# Swapping antibody side chains against an XRE-family regulator

The target is a transcriptional regulator from Lactonifactor that contains an XRE-family helix-turn-helix domain. The binder is an antibody Fv, with residues numbered sequentially along each chain.

Target sequence: MDFQTNLRCLRKAKGLTQQEMADIFNLQRQSYCNYENGHRMPPMDLLVAMADFFSVSLDVLVRGTVALEDQHNPTLPVLTRETIYILTAYQKLPPSTRKELIDYLTFKLERLSD

Starting design: VH: EVQLVESGGGLVQPGGSLRLSCAASGFTLSDNGMSWVRQAPGKGLEWVSVILGSGLIGYADSVKGRFTISRHNSKNTLYLQMNSLRAEDTAVYYCARLNLDDSVWGQGTTVTVSS VL: DIVMTQSPSFLSASVGDRVTITCRASQGIRFFLAWYQQKPGKAPKLLIYAASSLQSGVPSRFSGSGSGTEFTLTISSLQPEDFATYYCQQHYDPLSLTFGQGTKLEIK

The predicted pose of the binder on its target:
């Protein structure tokens, strides 16, 4: 997973617009848009601020699932670290936010159909 | 070539009103948080108000209820409506864009509140 | 509002001296801290952003450090043009962009 996709997913999970993200970090709106569109990577200080704001590690923000890739081929597949994180995080979300997440997932799955 | 130019300062009696304007050029005002910052004679900088690009507004406690920040997007102009003015409101008023890694300031406009 | 307290309020120093100005926040602000320089009759100029990042065009003798609640601006070798008033400013709360009270740096 790439940084711009992870950033967009995290923003939408919080129910925030791109302008609201720009406001939080004192950015011009276009500067923030360029991070989500893949035109620029934020400087390290800003990456740390974004990770802190979303309460995720830099690895989660930048690479998505580095630790979870180690569990793609389990010999005893009960639950993966990724699956545990998703279920735990989902259960902590308010109902409106859960709906937003489901709507986003549905949208992405529809984009995979021909 | 980014510029902010304040206007509308002057002498006013206590209890009076004044509207400050700030014309922005070289950038879109509504894509940014825009602030008013004031400095009383011989004193430090005091943040007064902000309007965010999203439209959310913050005020310093000292001006809340008396001052109103606003903008006119098509004119690319920021405003500060100041009502119920007091002697302690006497200051140079700066219009400022206070971004994470940049700042743009006007030259300031002077407001004097005296009897 | 997040209260920003600078120390000292007034500093007298000679050209070539190393000077240090501190800024303390009333709550954690991570690294959302800027340092400004202001000369008489002029608008403030941004020196340091994000606590430690040097703004373009600012001499390398200026440096910033700190995070959380305690921050430091350092001038490694004071020059004649550095005599000015210095302010810290937090932007952790985007709806309340408070400044410290300032530190006036004068020639000894």
């Amino acid at each position: 997973m790439d940084f711009q996709t992870n950033l967009r997913c995290l923003r939408k999970a919080k129910g925030l617009t791109q302008q609201e993200m720009a406001d939080i970090f004192n950015l011009q709106r276009q500067s923030y848009c360029n991070y989500e569109n893949g035109h620029r990577m934020p400087p390290m200080d800003l990456l740390v601020a974004m990770a802190d704001f979303f309460s995720v590690s830099l690895d989660v923000l930048v690479r998505g699932t580095v630790a979870l890739e180690d569990q793609h081929n389990p010999t005893l597949p009960v639950l993966t670290r990724e699956t545990i994180y998703i279920l735990t995080a989902y259960q902590k979300l308010p109902p409106s936010t859960r709906k937003e997440l489901i709507d986003y997932l549905t949208f992405k799955l529809e984009r995979l159909s021909d | 070539e980014v510029q902010l130019v304040e206007s509308g300062g002057g002498l006013v009696q206590p209890g009076g009103s004044l509207r400050l304007s700030c014309a922005a050029s070289g950038f879109t005002l509504s894509d940014n948080g825009m602030s008013w910052v004031r400095q009383a004679p011989g004193k430090g900088l005091e943040w007064v108000s902000v309007i965010l690009g999203s439209g959310l507004i913050g005020y310093a406690d000292s001006v809340k209820g008396r001052f109103t920040i606003s903008r006119h997007n098509s004119k690319n102009t920021l405003y500060l409506q100041m009502n119920s003015l007091r002697a302690e409101d006497t200051a140079v008023y700066y219009c400022a864009r206070l971004n994470l890694d940049d700042s743009v300031w006007g030259q300031g406009t002077t407001v004097t509140v005296s009897s | 509002d997040i209260v920003m307290t600078q120390s000292p309020s007034f500093l007298s120093a000679s050209v070539g001296d190393r000077v240090t100005i501190t800024c303390r926040a009333s709550q954690g602000i991570r690294f959302f801290l800027a340092w400004y320089q202001q000369k008489p009759g002029k608008a403030p100029k941004l020196l340091i952003y994000a606590a430690s990042s040097l703004q373009s065009g600012v001499p390398s003798r200026f440096s910033g450090s700190g995070s959380g609640t305690e921050f430091t601006l350092t001038i490694s070798s004071l020059q004649p043009e550095d005599f000015a008033t210095y302010y810290c400013q937090q932007h952790y709360d985007p709806l309340s962009l408070t400044f410290g009270q300032g530190t006036k740096l004068e020639i000894k």

All structures and binding changes here are computational predictions, not experimental observations.

The starting design sits across a target loop, N26 to Q28, and the nearby helices. Heavy L100 and light H91 meet target N26, while heavy D31 and N32 lie against target R29 and Q28, respectively. Heavy CDR-H2 holds target D23. On the other side, light F31 and F32 cover a patch that includes target F25, V48 and A49, and light R30 forms a salt bridge with target D52.

## 1. Light H91N

Light H91N is predicted to be neutral. The histidine in CDR-L3 packs against target N26 and hydrogen-bonds to it. Asparagine makes a backbone hydrogen bond there but gives up the packing, and light F31 loses touch with target A49. The ring seems dispensable, but with no gain, the starting design stays.

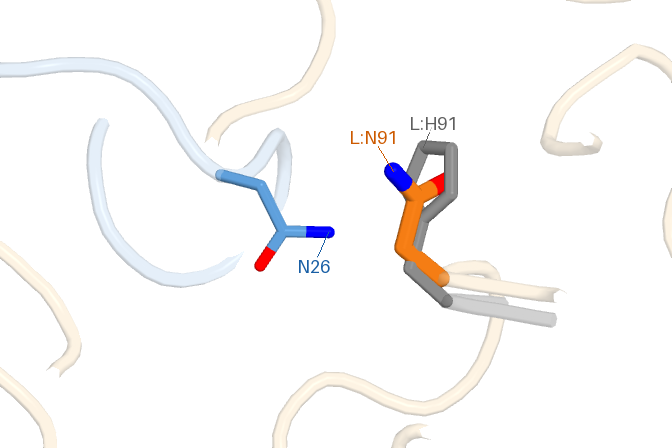
Light H91N beside target N26, with the old side chain in gray, the new one in orange and the target's residues in blue. Each close-up shows one of several predicted models, with close polar atoms joined by dashes; the text follows the consensus of the predictions, so the two can differ.

## 2. Light F31E

Swapping light F31 for glutamate is expected to hurt badly. The phenylalanine in CDR-L1 rests on target D45, V48 and A49, and the variant has no reliable docking arrangement. A carboxylate probably suits neither the nonpolar side chains nor the like charge of target D45.

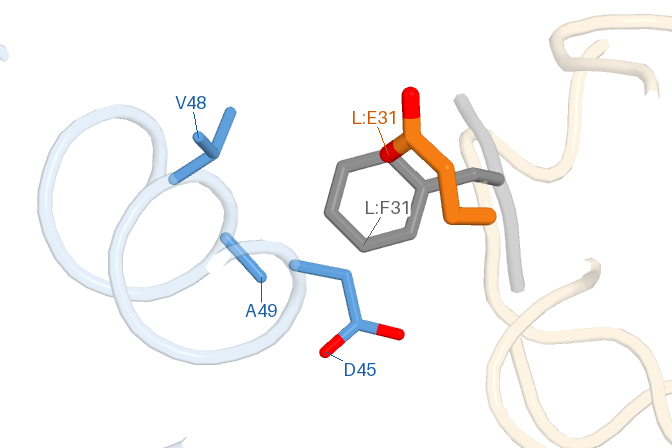
Light F31E near target D45, V48 and A49.

## 3. Light H91N and D93N

With light H91N and D93N together, the design ranks higher and becomes the best design so far. The contacts don't explain why: light N91 only grazes target N26, and light position 93 has no lasting contact before or after. Light F31 trades target A49 for L46, light F32 leaves target F25, and heavy N99 loses its hydrogen bond to the target N26 backbone.

Since H91N alone is neutral, the gain points to D93N or the combination. Removing a negative charge may help near a site with several acidic residues.

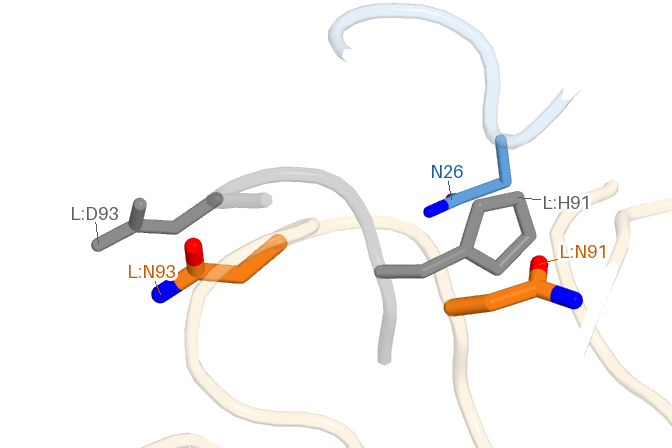
Light H91N and D93N, shown with target N26.

## 4. Heavy D31N

Heavy D31N leaves the modelled interaction about as strong as before and is not kept. This CDR-H1 residue loses a salt bridge with target R29 but still packs against it, and the backbone hydrogen bonds with target Q19 and R29 survive. Those contacts appear to matter more than the charge.

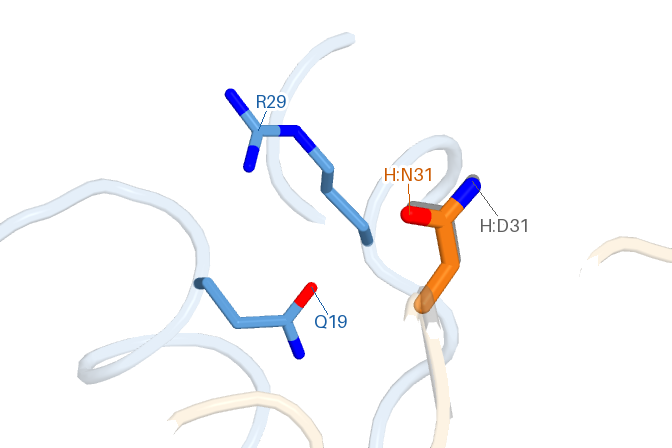
Heavy D31N with target Q19 and R29.

## 5. Heavy N99I and light R30H

The pairing of heavy N99I and light R30H ranks lower. In CDR-H3, isoleucine packs on target Q28 where asparagine only brushed the loop, and light F32 regains target F25. Light H30 still lies against target A49 and D52, but a hydrogen bond to D52 replaces the salt bridge. Losing the charge pair is a plausible cost, though the two swaps can't be separated here.

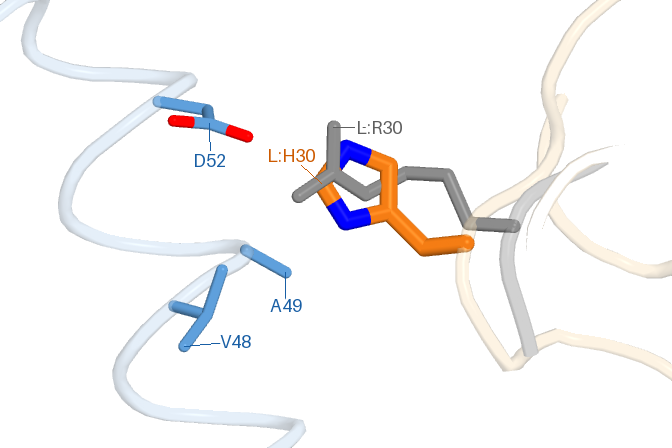
Light R30H facing target V48, A49 and D52.

## 6. Heavy L100I

Heavy L100I is predicted to be strongly deleterious. The leucine in CDR-H3 nestles against target N26 and L27, and its backbone hydrogen-bonds to that of N26. With isoleucine, no convincing complex emerges. The two are the same size, but isoleucine branches closer to the backbone, which may spoil this close approach.

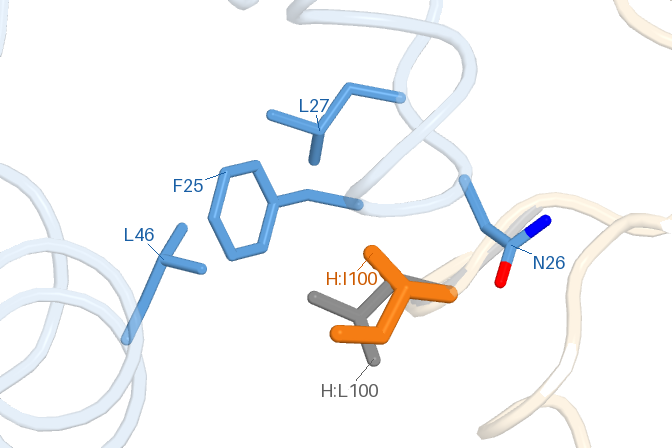
Heavy L100I overlaid on the earlier design's pose, with target F25, N26, L27 and L46.

## 7. Heavy L52I and G53S

Combining heavy L52I and G53S is predicted to destabilize the complex severely. Both sit in CDR-H2, where L52 packs on target D23 and G53 makes a backbone hydrogen bond to it. The variant's placement is too uncertain to read new contacts. Either the shifted branch or the added side chain could crowd the turn.

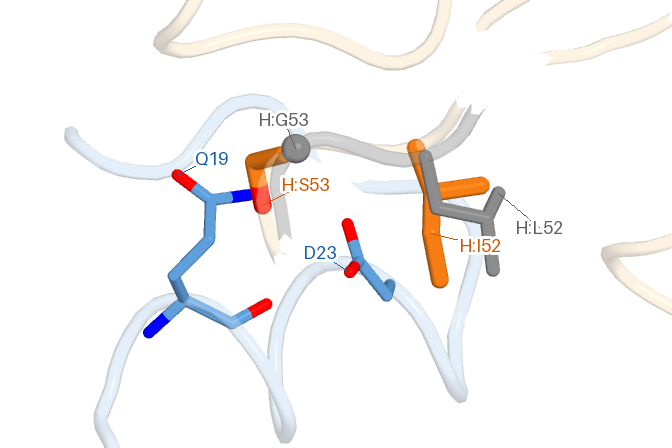
Heavy L52I and G53S on the earlier design's pose, near target Q19 and D23.

## 8. Heavy N32L

With heavy N32L, the design ranks far lower. The asparagine in CDR-H1 lies against target Q28, and the leucine variant cannot be placed with confidence. Leucine has a similar outline but no polar group, so this spot may need an amide, either to face the glutamine or to support the binder's own loop.

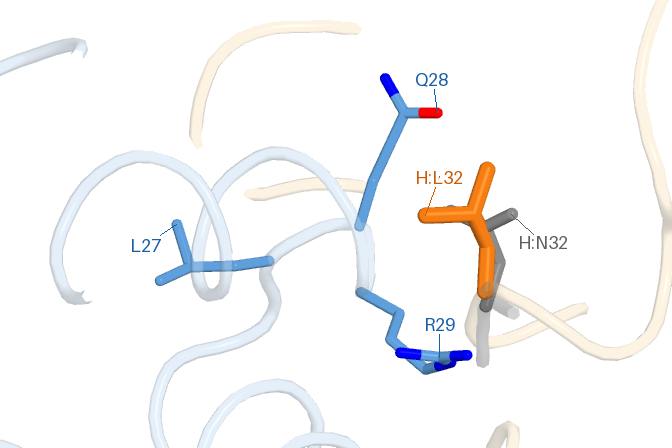
Heavy N32L superimposed on the earlier design's pose, with target L27, Q28 and R29.

## 9. Heavy G53S and S54N

Heavy G53S with S54N is expected to hurt a great deal. Both original residues make backbone hydrogen bonds to target D23, and the S54 hydroxyl bonds to it too. The variant settles into no dependable arrangement. Serine at heavy 53 is shared with variant 7, which makes it a suspect, but neither variant tests it alone.

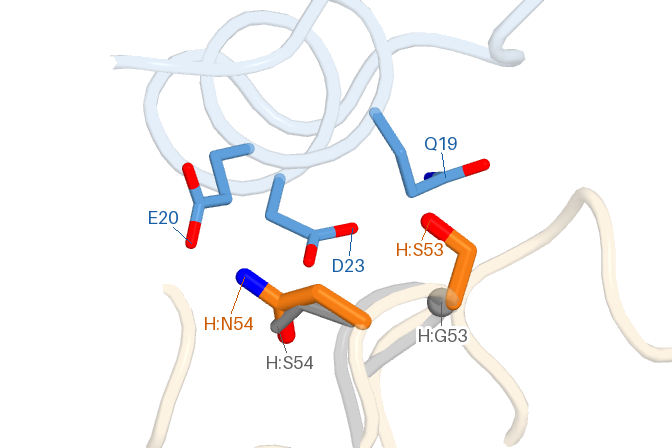
Heavy G53S and S54N on the earlier design's pose, beside target Q19, E20 and D23.

## 10. Heavy L56G

Heavy L56G is predicted to be beneficial and is carried forward in the best design so far. Neither leucine nor glycine makes steady contact with the target from this CDR-H2 position, so the contacts offer no explanation. Glycine might let the loop adopt the shape that holds target D23 more easily.

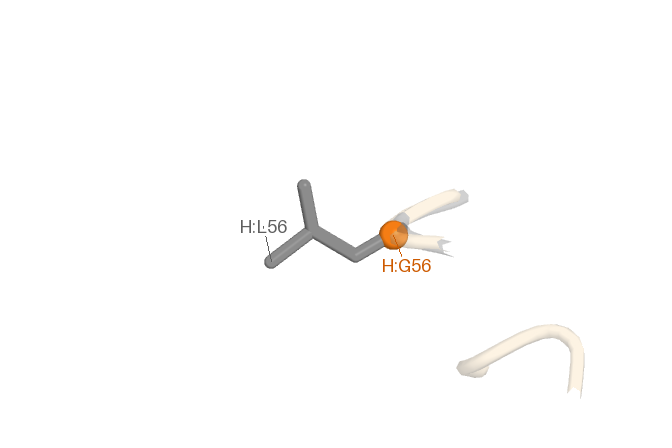
Heavy L56G, with no target residue close enough to be drawn.

## 11. Heavy G53P

The modelled interaction gets much weaker with heavy G53P. Glycine's backbone hydrogen-bonds to target D23, whereas the proline variant has no trustworthy binding geometry. Proline lacks a backbone NH and restricts the turn. Taken with the serine variants, this suggests that the position tolerates little besides glycine.

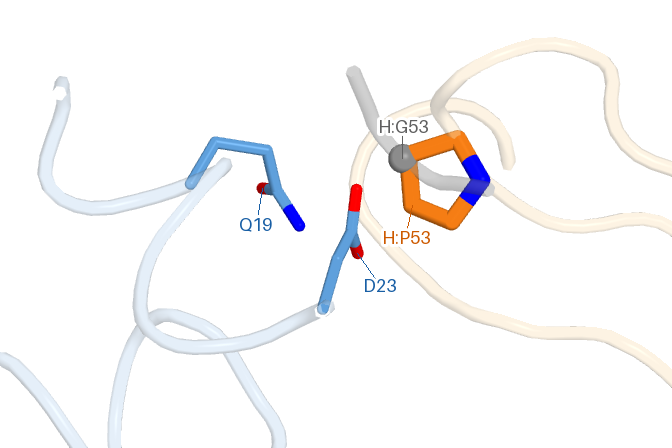
Heavy G53P near target Q19 and D23.

## 12. Light R30L

Light R30L ranks far below the best design so far. Leucine keeps the packing on target A49 but loses both the packing and the salt bridge with target D52. This single swap supports the suspicion from variant 5 that a long, positive side chain is valuable here.

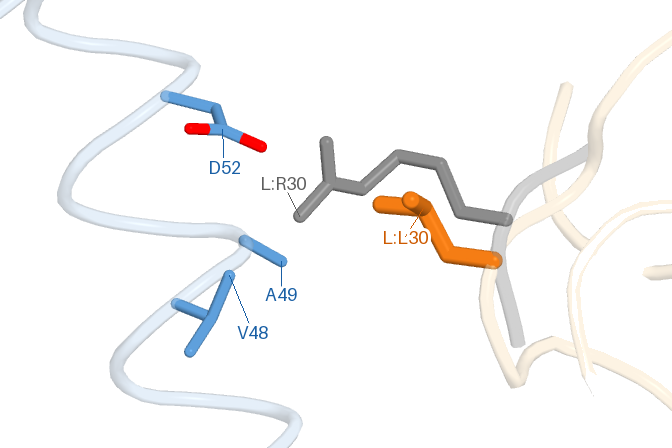
Light R30L with target V48, A49 and D52.

## 13. Heavy D31N and N99P

Together, heavy D31N and N99P are predicted to be highly deleterious. Heavy N31 stays on target R29 but loses the backbone hydrogen bond to target Q19. The proline packs on target Q28, and heavy R97 and L98 gain hydrogen bonds to target Q28 and N26, respectively. However, heavy N32 comes off target Q28 and heavy L100 stops packing on target N26.

D31N was neutral in variant 4, so the proline is the likelier cause, perhaps by reshaping CDR-H3.

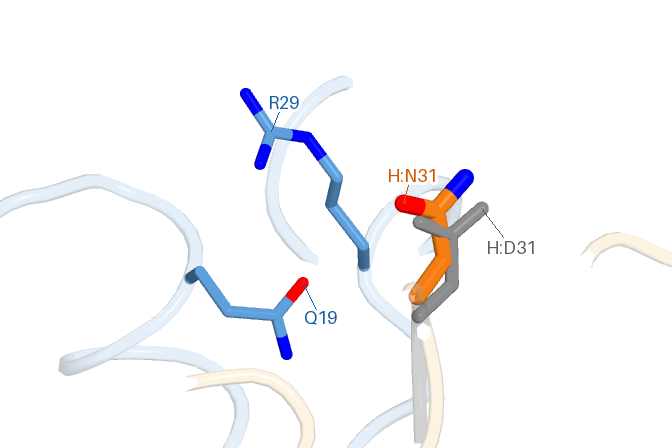
Heavy D31N next to target Q19 and R29.

## 14. Heavy G53H and N99Q

The variant with heavy G53H and N99Q ranks much lower. Originally, G53 bonds to target D23 through its backbone and N99 skims target N26 to Q28; the new contacts are unknown because the docking is unreliable. A bulky ring at heavy 53 fits the crowding explanation, though the glutamine may contribute.

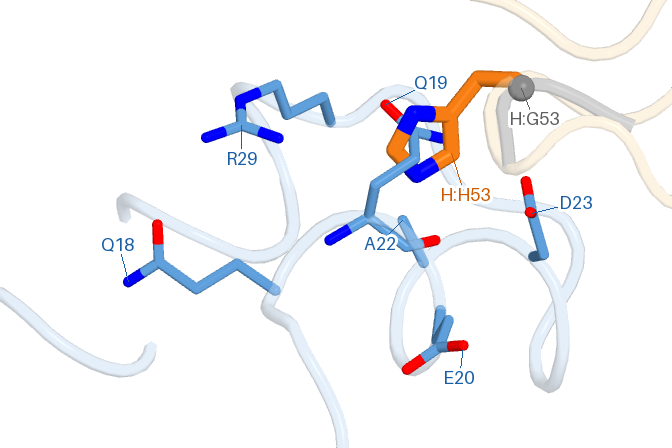
Heavy G53H laid over the earlier design's pose, with nearby target residues including Q19, E20, D23 and R29.

## 15. Heavy L52H

Heavy L52H is predicted to destabilize the complex. Histidine packs on target D23 just as leucine does, so the contacts don't account for the drop. The flat, polar ring may fit the space less well.

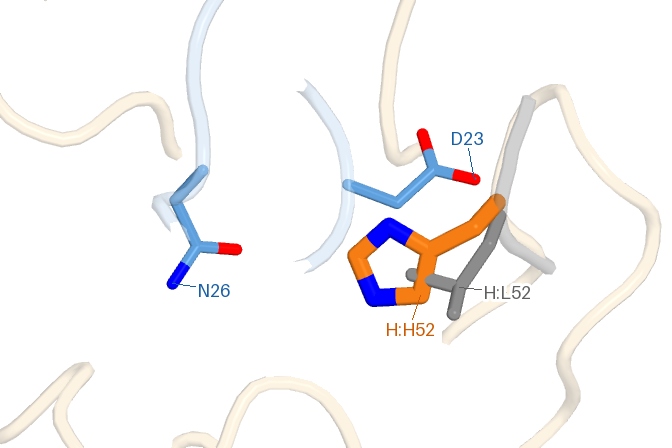
Heavy L52H beside target D23 and N26.

## 16. Light N91L

With light N91L, the modelled interaction gets stronger, and this becomes the best design so far. Where asparagine made only glancing contact with target N26, leucine packs against it and makes a backbone hydrogen bond. Histidine packed here too, yet matched asparagine in variant 1, so the advantage may lie in leucine's particular shape and nonpolar surface.

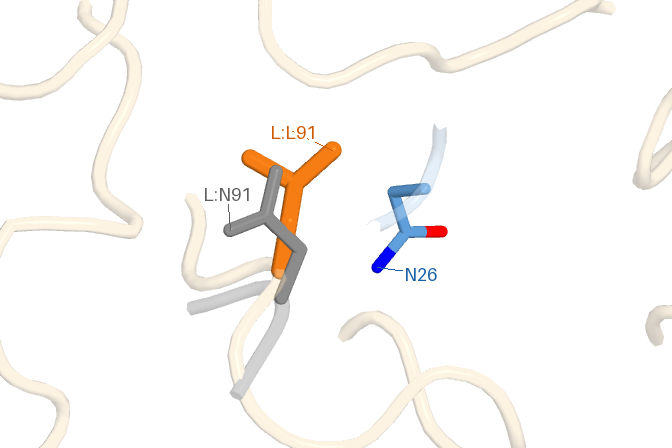
Light N91L with target N26.

## 17. Light F31I and P94A

Light F31I plus P94A is expected to hurt substantially. Phenylalanine spans target D45 and L46, while isoleucine reaches only D45. Light P94 in CDR-L3 grazes target D23, I24 and N26, and alanine no longer reaches I24. Lost hydrophobic cover could be responsible, as could a loop loosened by removing proline.

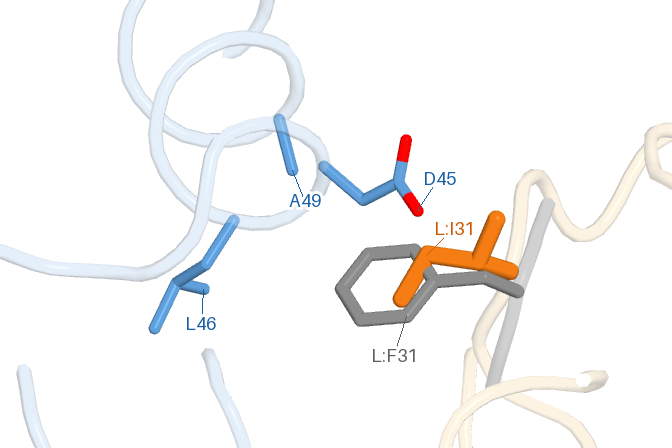
Light F31I near target D45, L46 and A49.

## 18. Heavy D31Q and light F32M

Heavy D31Q with light F32M is predicted to be neutral, and neither swap is kept. Glutamine preserves the contacts with target Q19 and R29. Methionine stays on target F25 but leaves A49, while heavy N99 regains a hydrogen bond to the target N26 backbone. Both positions may be tolerant, although opposing effects could be cancelling.

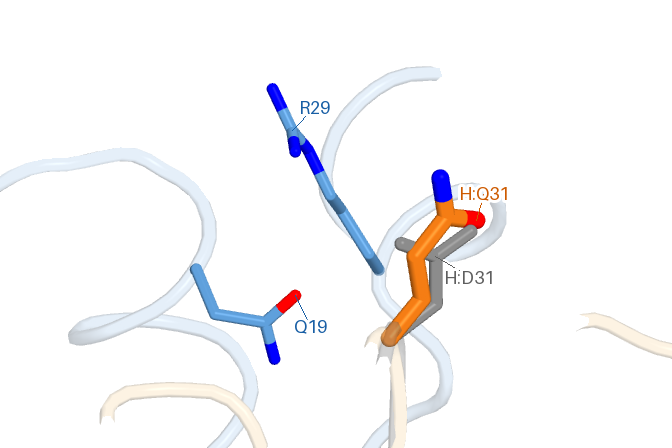
Heavy D31Q alongside target Q19 and R29.

## The final design

The best design overall is variant 16, which differs from the start by heavy L56G, light H91L and light D93N. It ranks far higher than the starting design, and its interface is predicted with confidence.

Final design: VH: EVQLVESGGGLVQPGGSLRLSCAASGFTLSDNGMSWVRQAPGKGLEWVSVILGSGGIGYADSVKGRFTISRHNSKNTLYLQMNSLRAEDTAVYYCARLNLDDSVWGQGTTVTVSS VL: DIVMTQSPSFLSASVGDRVTITCRASQGIRFFLAWYQQKPGKAPKLLIYAASSLQSGVPSRFSGSGSGTEFTLTISSLQPEDFATYYCQQLYNPLSLTFGQGTKLEIK

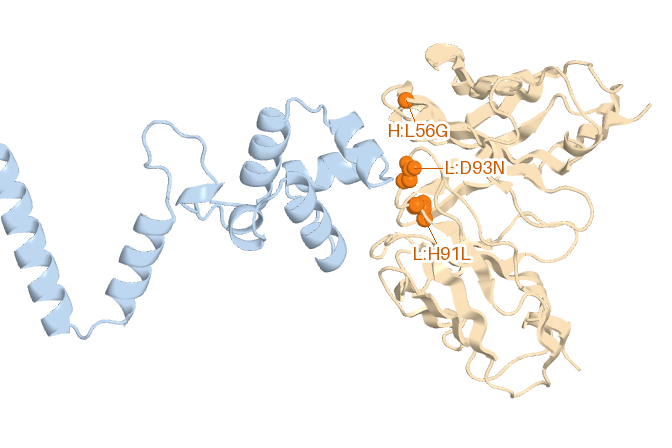
The whole final complex, with the target in pale blue, the binder in pale orange and the side chains that differ from the start as orange spheres.

## What this target wants

The predictions favor a close fit around target N26, with leucine at both heavy 100 and light 91. Beside them, heavy N32 and R97 meet target Q28. Target D23 is best served by heavy L52, G53 and S54, a compact turn that offers backbone and hydroxyl hydrogen bonds. On the light chain, the predictions favor arginine at 30 for target D52 and phenylalanine at 31 over target D45 and L46.

Heavy 31 appears to accept an acid or an amide, probably because it works largely through its backbone. Glycine at heavy 56 and, less certainly, asparagine at light 93 are favored without steady target contact.

The predictions argue against side chains at heavy 53, isoleucine at heavy 100, leucine at heavy 32, histidine at heavy 52 and probably proline at heavy 99. On the light chain, they disfavor an acid at 31 and losing the positive charge at 30.